A binding site that mixes greasy and charged side chains poses a double problem: the binder has to cover the nonpolar surface without stranding a charge or pressing like charges together. The target here, dUTP diphosphatase from Mycoplasmopsis synoviae, offered such a site, built mostly from helices, and the binder was an 81-residue minibinder. All structures and binding outcomes below were computed, and none was measured in an experiment.

Target sequence: MNLKEIFLRQKALDEKILQKSNSLRSEKLDSNYRFKLASIALLVELAEFANEIESFKYWKANKKDNSAKIREEFADALHFLVSFANEYKICYNVSTKIISDDINIQLIEILKSVVDFFNDLNKEKLTKAFELILGIYQMLGYTEADLLSDYIKVNEKNLKRLENNY

Starting binder: GDDEDRFEIEILALLIRLIQVYKRGPNSGDGRAEFRKAARDAMREAGDLRRQFPDVSDEVWRNFLDILRELAQAMLDALKR

Folding the sequences together gives this model.
């Protein structure tokens, strides 16, 4: 997938967030700690995404069309993921990886890959997680055009929120 | 087989619930202790699932149990005081 516009928009958002940060003088920021916390935040967004898919809720007779919520939750997760990708200088042409036709197995491997990144912060681990996460979006039948649309909607909401919160 | 598919679904549901407990915990003064208890309960629930699905291979069981442990430990490490 070509994510060039998504990467550019995320970089712009992250620069605005940084400008609003006032932790100037006393900052002995452990960048590993920040990345570890952000990778846990990514896990939280992925769990909300998985919960909207409902593929593991075998007790439901009618699985709802949650497409709008699924797409929104994915875009929330994508903001963290692309922020990491910009930090690690991942190429904006990102491959998709599907390791199973079983969406539940794909989800488990996604969660494992983000935990692996948490435990070993590097470009290779992040790339694997990114490819698997894009893979499930494709498995759900969504396109690159859908992904850009979903990202922009959430990105504009995040920019609005940032401008209003001082 | 069918039992392994159902087992996978139950394990995924367990992982998702544990992550959602973490989301709540960071907002309380006792969040780390609450999550640690939830993680122990999740490990116990996984043991109960093993007994419900006796045909699941030891290799499949150990793989999912390891994922659950690693997830729980990562989230505990993130909750350091």
């Amino acid at each position: 997938m070509n994510l060039k516009e998504i990467f550019l928009r995320q970089k712009a958002l992250d620069e605005k967030i940084l400008q609003k940060s006032n932790s100037l003088r006393s900052e002995k920021l452990d960048s590993n700690y920040r990345f570890k916390l952000a990778s846990i935040a990514l896990l939280v967004e992925l769990a909300e995404f998985a919960n909207e898919i409902e593929s593991f809720k075998y007790w439901k007779a009618n699985k709802k069309d949650n497409s709008a919520k699924i797409r929104e939750e994915f875009a929330d997760a994508l903001h963290f993921l692309v922020s990491f990708a910009n930090e690690y200088k991942i190429c904006y042409n990102v491959s998709t990886k599907i390791i199973s036709d079983d969406i539940n197995i794909q989800l488990i491997e996604i969660l494992k890959s983000v935990v692996d990144f948490f435990n070993d912060l590097n470009k290779e681990k992040l790339t694997k997680a990114f490819e698997l996460i894009l893979g499930i979006y494709q498995m759900l039948g969504y396109t690159e055009a859908d992904l850009l649309s979903d990202y922009i909607k959430v990105n504009e909401k995040n920019l609005k929120r940032l401008e209003n919160n001082y | 087989g069918d039992d392994e598919d159902r087992f996978e679904i139950e394990i995924l549901a367990l992982l998702i619930r544990l992550i959602q407990v973490y989301k709540r915990g960071p907002n309380s003064g006792d969040g780390r202790a609450e999550f640690r208890k939830a993680a122990r309960d999740a490990m116990r629930e996984a043991g109960d699932l093993r007994r419900q699905f006796p045909d699941v291979s030891d290799e499949v069981w150990r793989n999912f149990l390891d994922i659950l442990r690693e997830l729980a430990q990562a989230m505990l490490d993130a909750l350091k005081r």

The starting design met the target with its first and third helices. In helix 1, Leu12 lay against the target's Phe56, Asn104, Leu107 and Ile108, Ile16 against Ala47, Ala50 and Phe56, and Lys23 formed a salt bridge with Glu48. Helix 3 ran past the target's Ile108, Lys112, Val115 and Phe118. Each variant was made from, and compared with, the best design up to that point, called the reference.

With L12I+A13V, the predicted grip on the target loosened. Both original residues had touched the target's Phe56, but the variant could not be placed with confidence, so its contacts were unknown. Isoleucine and valine branch at the β-carbon, close to the backbone, and may have fitted poorly here, though neither mutation was tested alone.

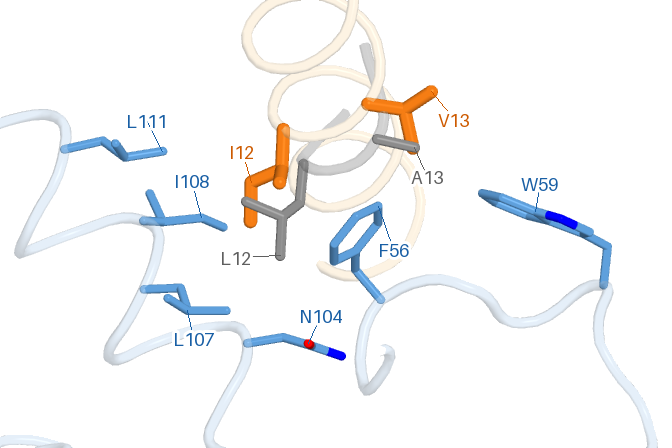
L12I+A13V near the target's Phe56, Asn104, Leu107 and Ile108, with old side chains gray, new ones orange and target residues blue. The close-ups each come from a single predicted structure, whose polar contacts are dashed; the description keeps to bonds found in a majority of the models.

For Q20R+I67L, expected binding was far stronger than the reference's. In helix 1, Gln20 had only grazed the target's Asn51, whereas the longer, positive Arg20 formed a salt bridge with Glu48. In helix 3, Leu67 kept isoleucine's contact with the target's Lys112 and also reached Val115. Either the charge pairing or the fuller nonpolar contact could have helped. This variant became the reference.

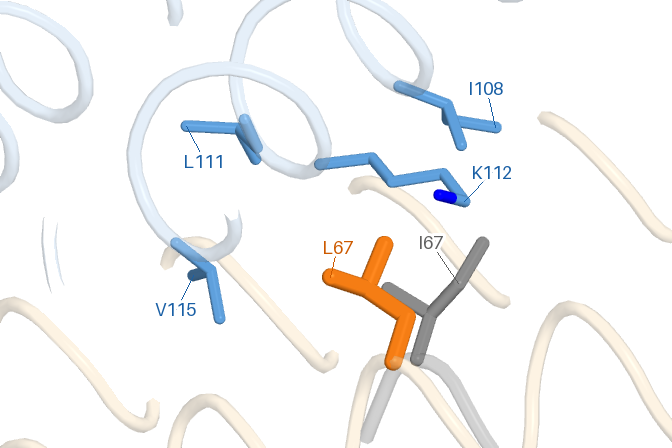
I67L beside the target's Ile108, Leu111, Lys112 and Val115.

The E8D variant was predicted to bind about as well as the reference. Glu8, in helix 1, had rested on the target's Ile105 and Ile108, close to the like charge of Asp102. The shorter aspartate lost those nonpolar contacts and stayed near Asp102, while the binder's Ile11 picked up Ile108, perhaps in compensation. The reference was kept.

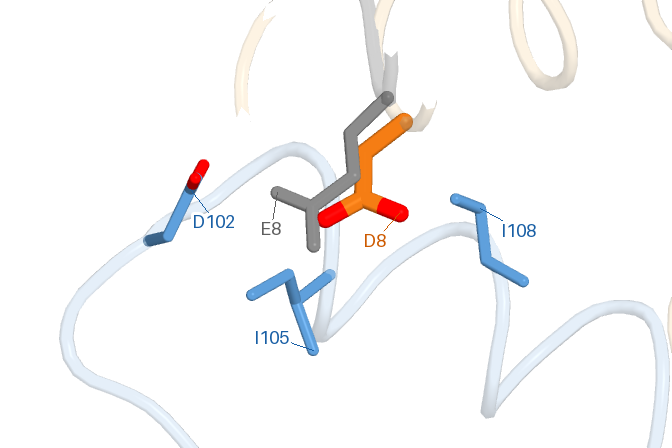
E8D near the target's Asp102, Ile105 and Ile108.

Predicted binding deteriorated with A13H+K23T. His13 reached the target's Phe56, where Ala13 had no steady contact in this reference. Thr23 still touched the target's Val44 but, being short and neutral, gave up lysine's contact and salt bridge with Glu48. The lost ion pair was a plausible cause, although the histidine may have contributed. Both mutations were dropped.

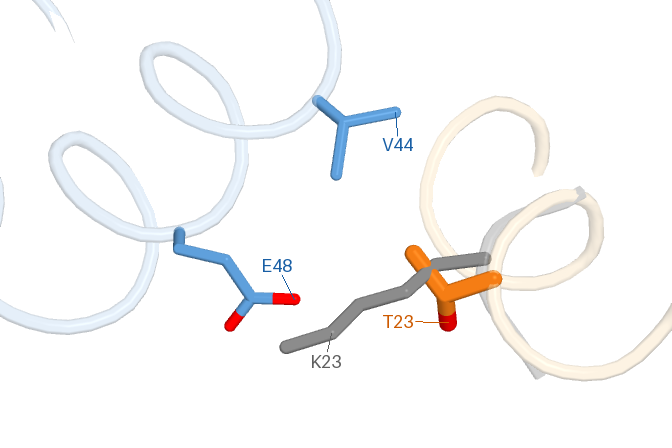
K23T beside the target's Val44 and Glu48.

The modelled grip of L12A+E70L loosened greatly, and no reliable bound arrangement emerged. Leu12 had nestled among the target's Asn104, Leu107 and Ile108, a space that a methyl group would probably leave unfilled. Leucine at position 70 removed an acid from beside the target's Asp116, which might seem helpful, but its effect could not be separated from that of the alanine.

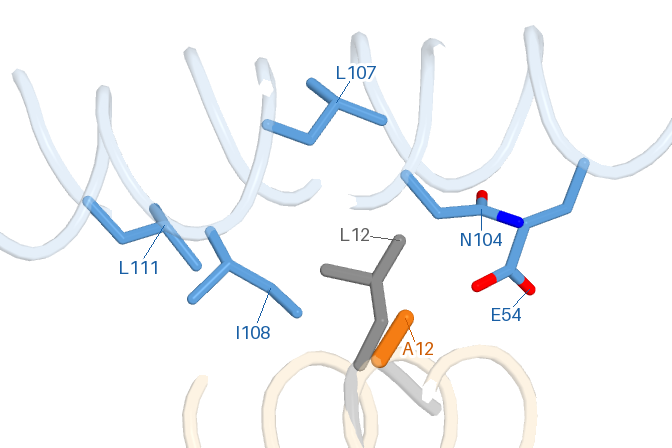
L12A laid onto the earlier design's pose, near the target's Asn104, Leu107, Ile108 and Leu111.

For E10D+A74I, binding was expected to be stronger. Ala74, in helix 3, had touched only the target's Phe118, while the larger Ile74 spanned Ile40, Val115 and Phe118, a nonpolar patch suited to a branched hydrocarbon. Asp10 merely brushed the target's Tyr58, where Glu10 had made no lasting contact.

Elsewhere, the binder's Arg6 settled against Tyr58 and hydrogen-bonded to it, Arg20 gained a hydrogen bond to Asn51, Glu70 no longer sat close to Asp116, and Met75 left Ile40. Filling the patch was the most direct explanation, but the credit belonged to the pair, and both were carried into the new reference.

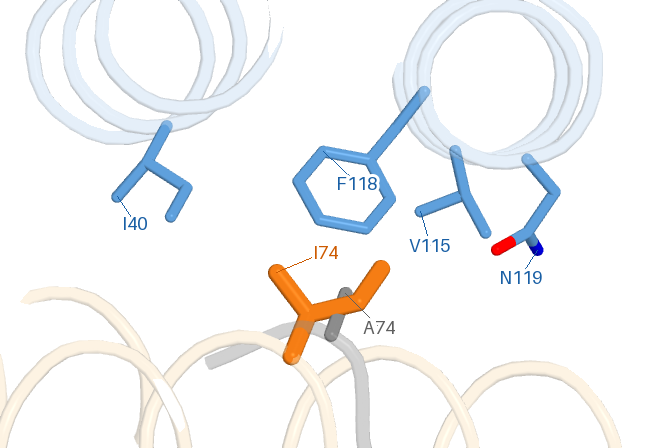
A74I among the target's Ile40, Val115, Phe118 and Asn119.

The R81Q variant bound about as well in the prediction. Arg81, in the loop ending the binder, had both leaned on the target's Tyr33 and hydrogen-bonded to it; glutamine retained only the hydrogen bond. The charge and the extra contact apparently mattered little, and the reference stayed.

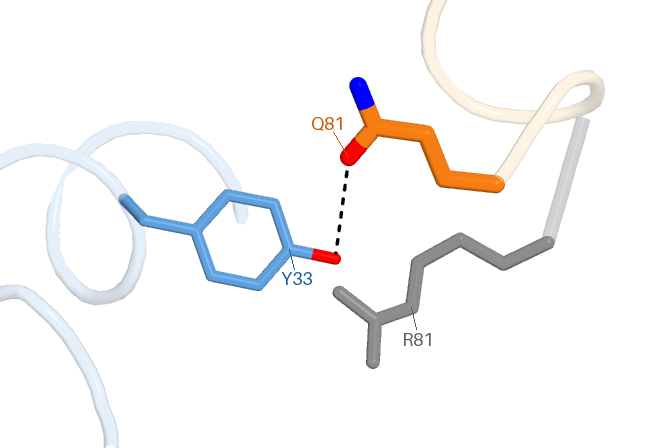
R81Q beside the target's Tyr33.

Relative to the reference, computed binding fell sharply with L12K. Leucine had been surrounded by the target's Phe56, Asn104, Leu107 and Ile108, and with lysine the complex could not be modelled confidently. Burying a charge in such mostly nonpolar surroundings would cost it water without supplying a partner. This single mutation showed that position 12 was sensitive in its own right, consistent with the earlier variants carrying isoleucine or alanine there.

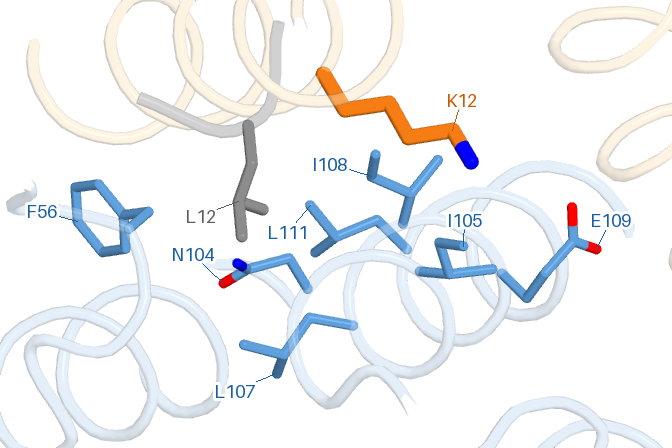
L12K laid onto the earlier design's pose, near the target's Phe56, Asn104, Leu107 and Ile108.

The predicted hold of Y22P+L67W was much looser, and its placement was uncertain. Tyr22 had covered the target's Ile40 and Val44, and Leu67 had met Lys112 and Val115. Proline lacks a backbone amide hydrogen and could have distorted helix 1, while tryptophan may have been too bulky for leucine's place. Either might have sufficed.

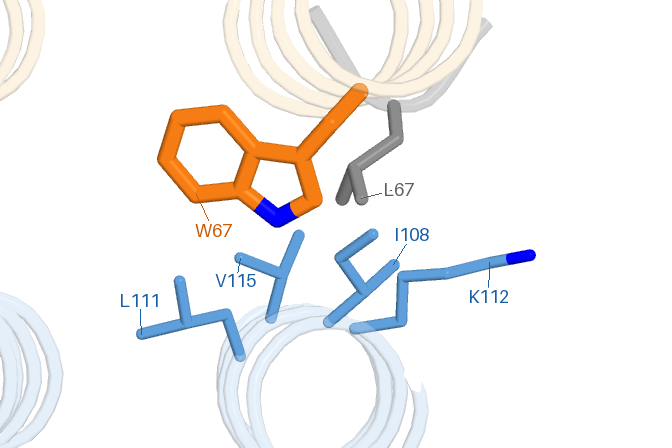
L67W near the target's Ile108, Leu111, Lys112 and Val115.

For I9L+E70L, expected binding was far weaker. Leu9, in helix 1, kept isoleucine's contacts with the target's Phe56 and Tyr58 and added Asn104. Leu70 stayed against Val115 but could not make the hydrogen bond to Asn119 that Glu70 had in this reference. The binder's Met75 regained Ile40, while the hydrogen bonds from Arg6 to Tyr58 and Arg20 to Asn51 disappeared. Trading polar contacts for nonpolar ones may have been costly. Both variants containing E70L fared badly, but each carried a second mutation.

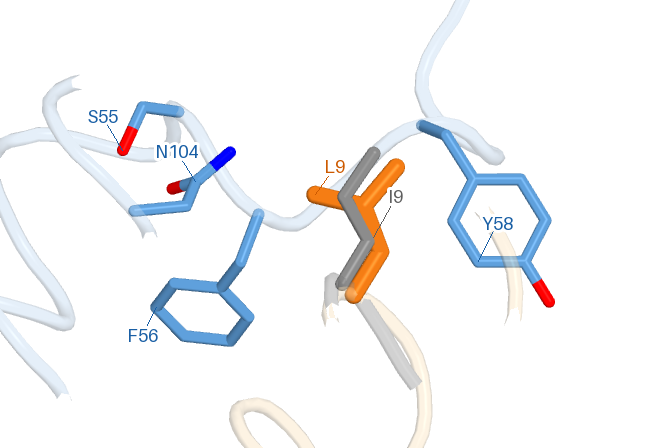
I9L near the target's Ser55, Phe56, Tyr58 and Asn104.

The I11V+I16F variant was predicted to bind far worse. The shorter Val11 lost isoleucine's contact with the target's Ile108. Phe16 retained Ala47, Ala50 and Phe56 and extended to Leu107 and Leu111, yet the binder's Ile19 lost Leu111, and the hydrogen bonds of Arg6 and Arg20 were again missing. The ring may have nudged helix 1 out of position, though the valine could have shared the blame. Touching more of the target did not guarantee a better fit.

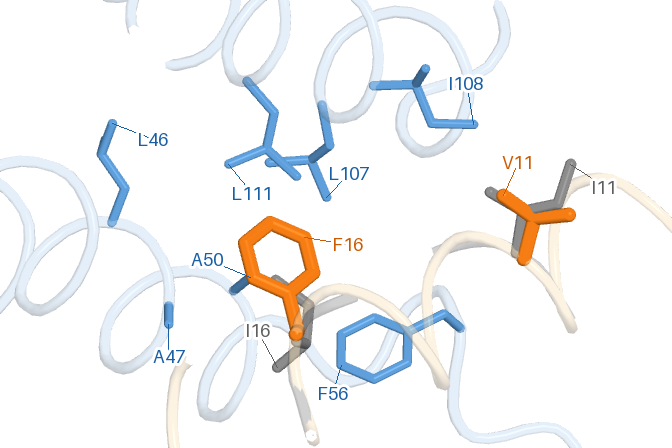
I11V+I16F near the target's Ala47, Ala50, Phe56, Leu107, Ile108 and Leu111.

Modelled binding deteriorated severely with I16K+I74Y, which yielded no trustworthy complex. Ile16 had faced the target's Ala47, Ala50 and Phe56, none of which could neutralize a lysine. Ile74 had fitted among Ile40, Val115 and Phe118, where tyrosine may have been too long. The two effects could not be told apart.

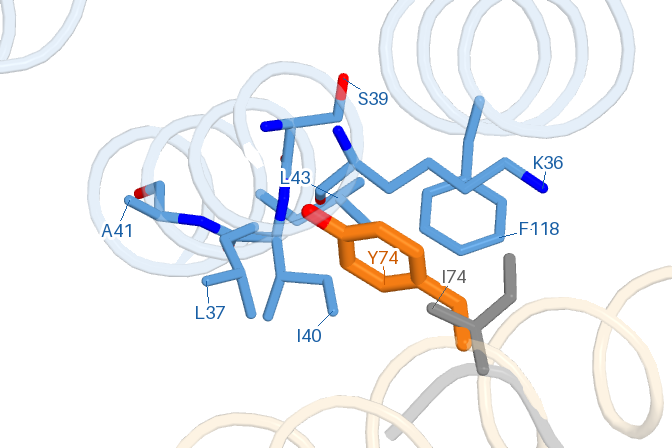
I74Y laid onto the earlier design's pose, near the target's Ile40, Leu43 and Phe118.

When E8D was tried on the current reference, the predicted grip neither tightened nor loosened. This time both glutamate and aspartate touched the target's Ile105, and both lay near Asp102. The length of this acid seemed unimportant in either background, and Glu8 remained.

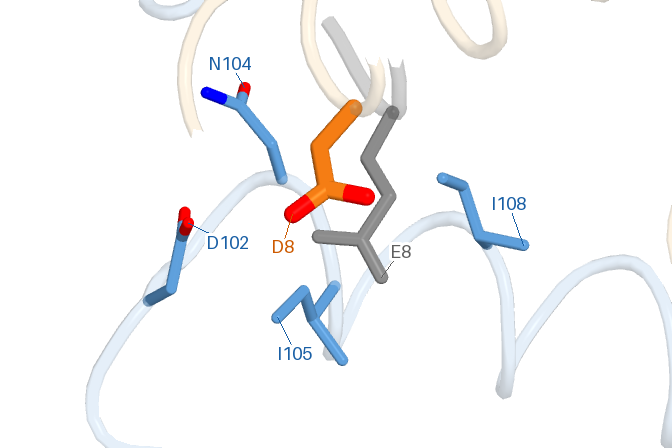
E8D beside the target's Asp102, Asn104, Ile105 and Ile108.

For L67I, binding was expected to be far weaker than the reference's. The restored isoleucine kept the target's Lys112 but lost Val115. The binder's Leu71 and Ile74 lost Val115 too, and Arg20 lost its hydrogen bond to Asn51. Since the two residues are isomers, the difference pointed to shape: leucine, branching farther from the backbone, probably let helix 3 seat better. This reversal isolated position 67 and suggested that I67L had contributed to the earlier gain, leaving the share of Q20R unknown.

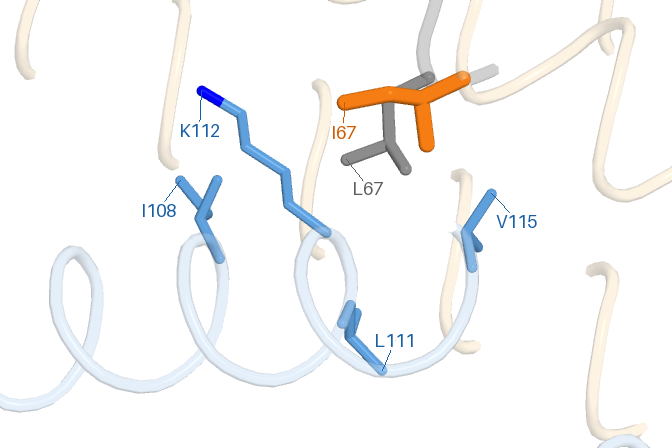
L67I beside the target's Ile108, Leu111, Lys112 and Val115.

The F64R variant was predicted to bind better. Phe64, in helix 3, had no steady target contact in the reference. Arginine lay against the target's Ile108 and formed a salt bridge with Glu109, its hydrocarbon stem and charged tip plausibly suiting that border between nonpolar and acidic surface. The binder's Glu8 gained Ile108 and was no longer close to Asp102. In exchange, Leu71 lost Val115, and Glu70 lost its hydrogen bond to Asn119 and again approached Asp116, so that bond was apparently dispensable. The mutation was kept.

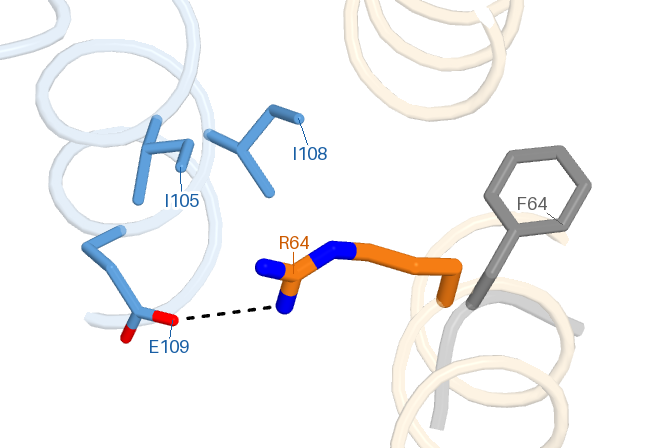
F64R near the target's Ile105, Ile108 and Glu109.

The best design overall thus carried E10D+Q20R+F64R+I67L+A74I. Its interface was modelled confidently, and its predicted binding was far better than the starting design's.

Final binder: GDDEDRFEIDILALLIRLIRVYKRGPNSGDGRAEFRKAARDAMREAGDLRRQFPDVSDEVWRNRLDLLRELAQIMLDALKR

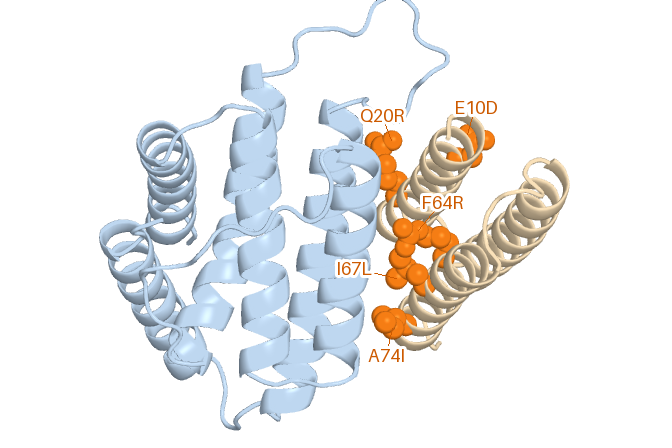
The whole final complex, with the target pale blue, the binder pale orange and side chains that differ from the start as orange spheres.

For this target, the predictions favored a closely fitted aliphatic center: binder Leu12 against Phe56, Leu107 and Ile108, Leu67 reaching Val115, and, with support only from paired mutations, Ile16 over Ala47 and Ala50 and Ile74 among Ile40, Val115 and Phe118. Around it they favored long, positive side chains facing the target's acids, with Arg64 at Glu109 the clearest case and Arg20 and Lys23 at Glu48 less certain. Position 8 accepted either acid, and position 81 accepted glutamine.

The clearest things to avoid were lysine at binder position 12 and isoleucine at 67. Paired mutations also cautioned against shrinking or β-branching residue 12, charging 16, placing large rings at 16, 67 or 74, putting proline in helix 1, and replacing Glu70 with leucine. Across the nonpolar center, the predictions favored matching the target's shape over simply adding bulk.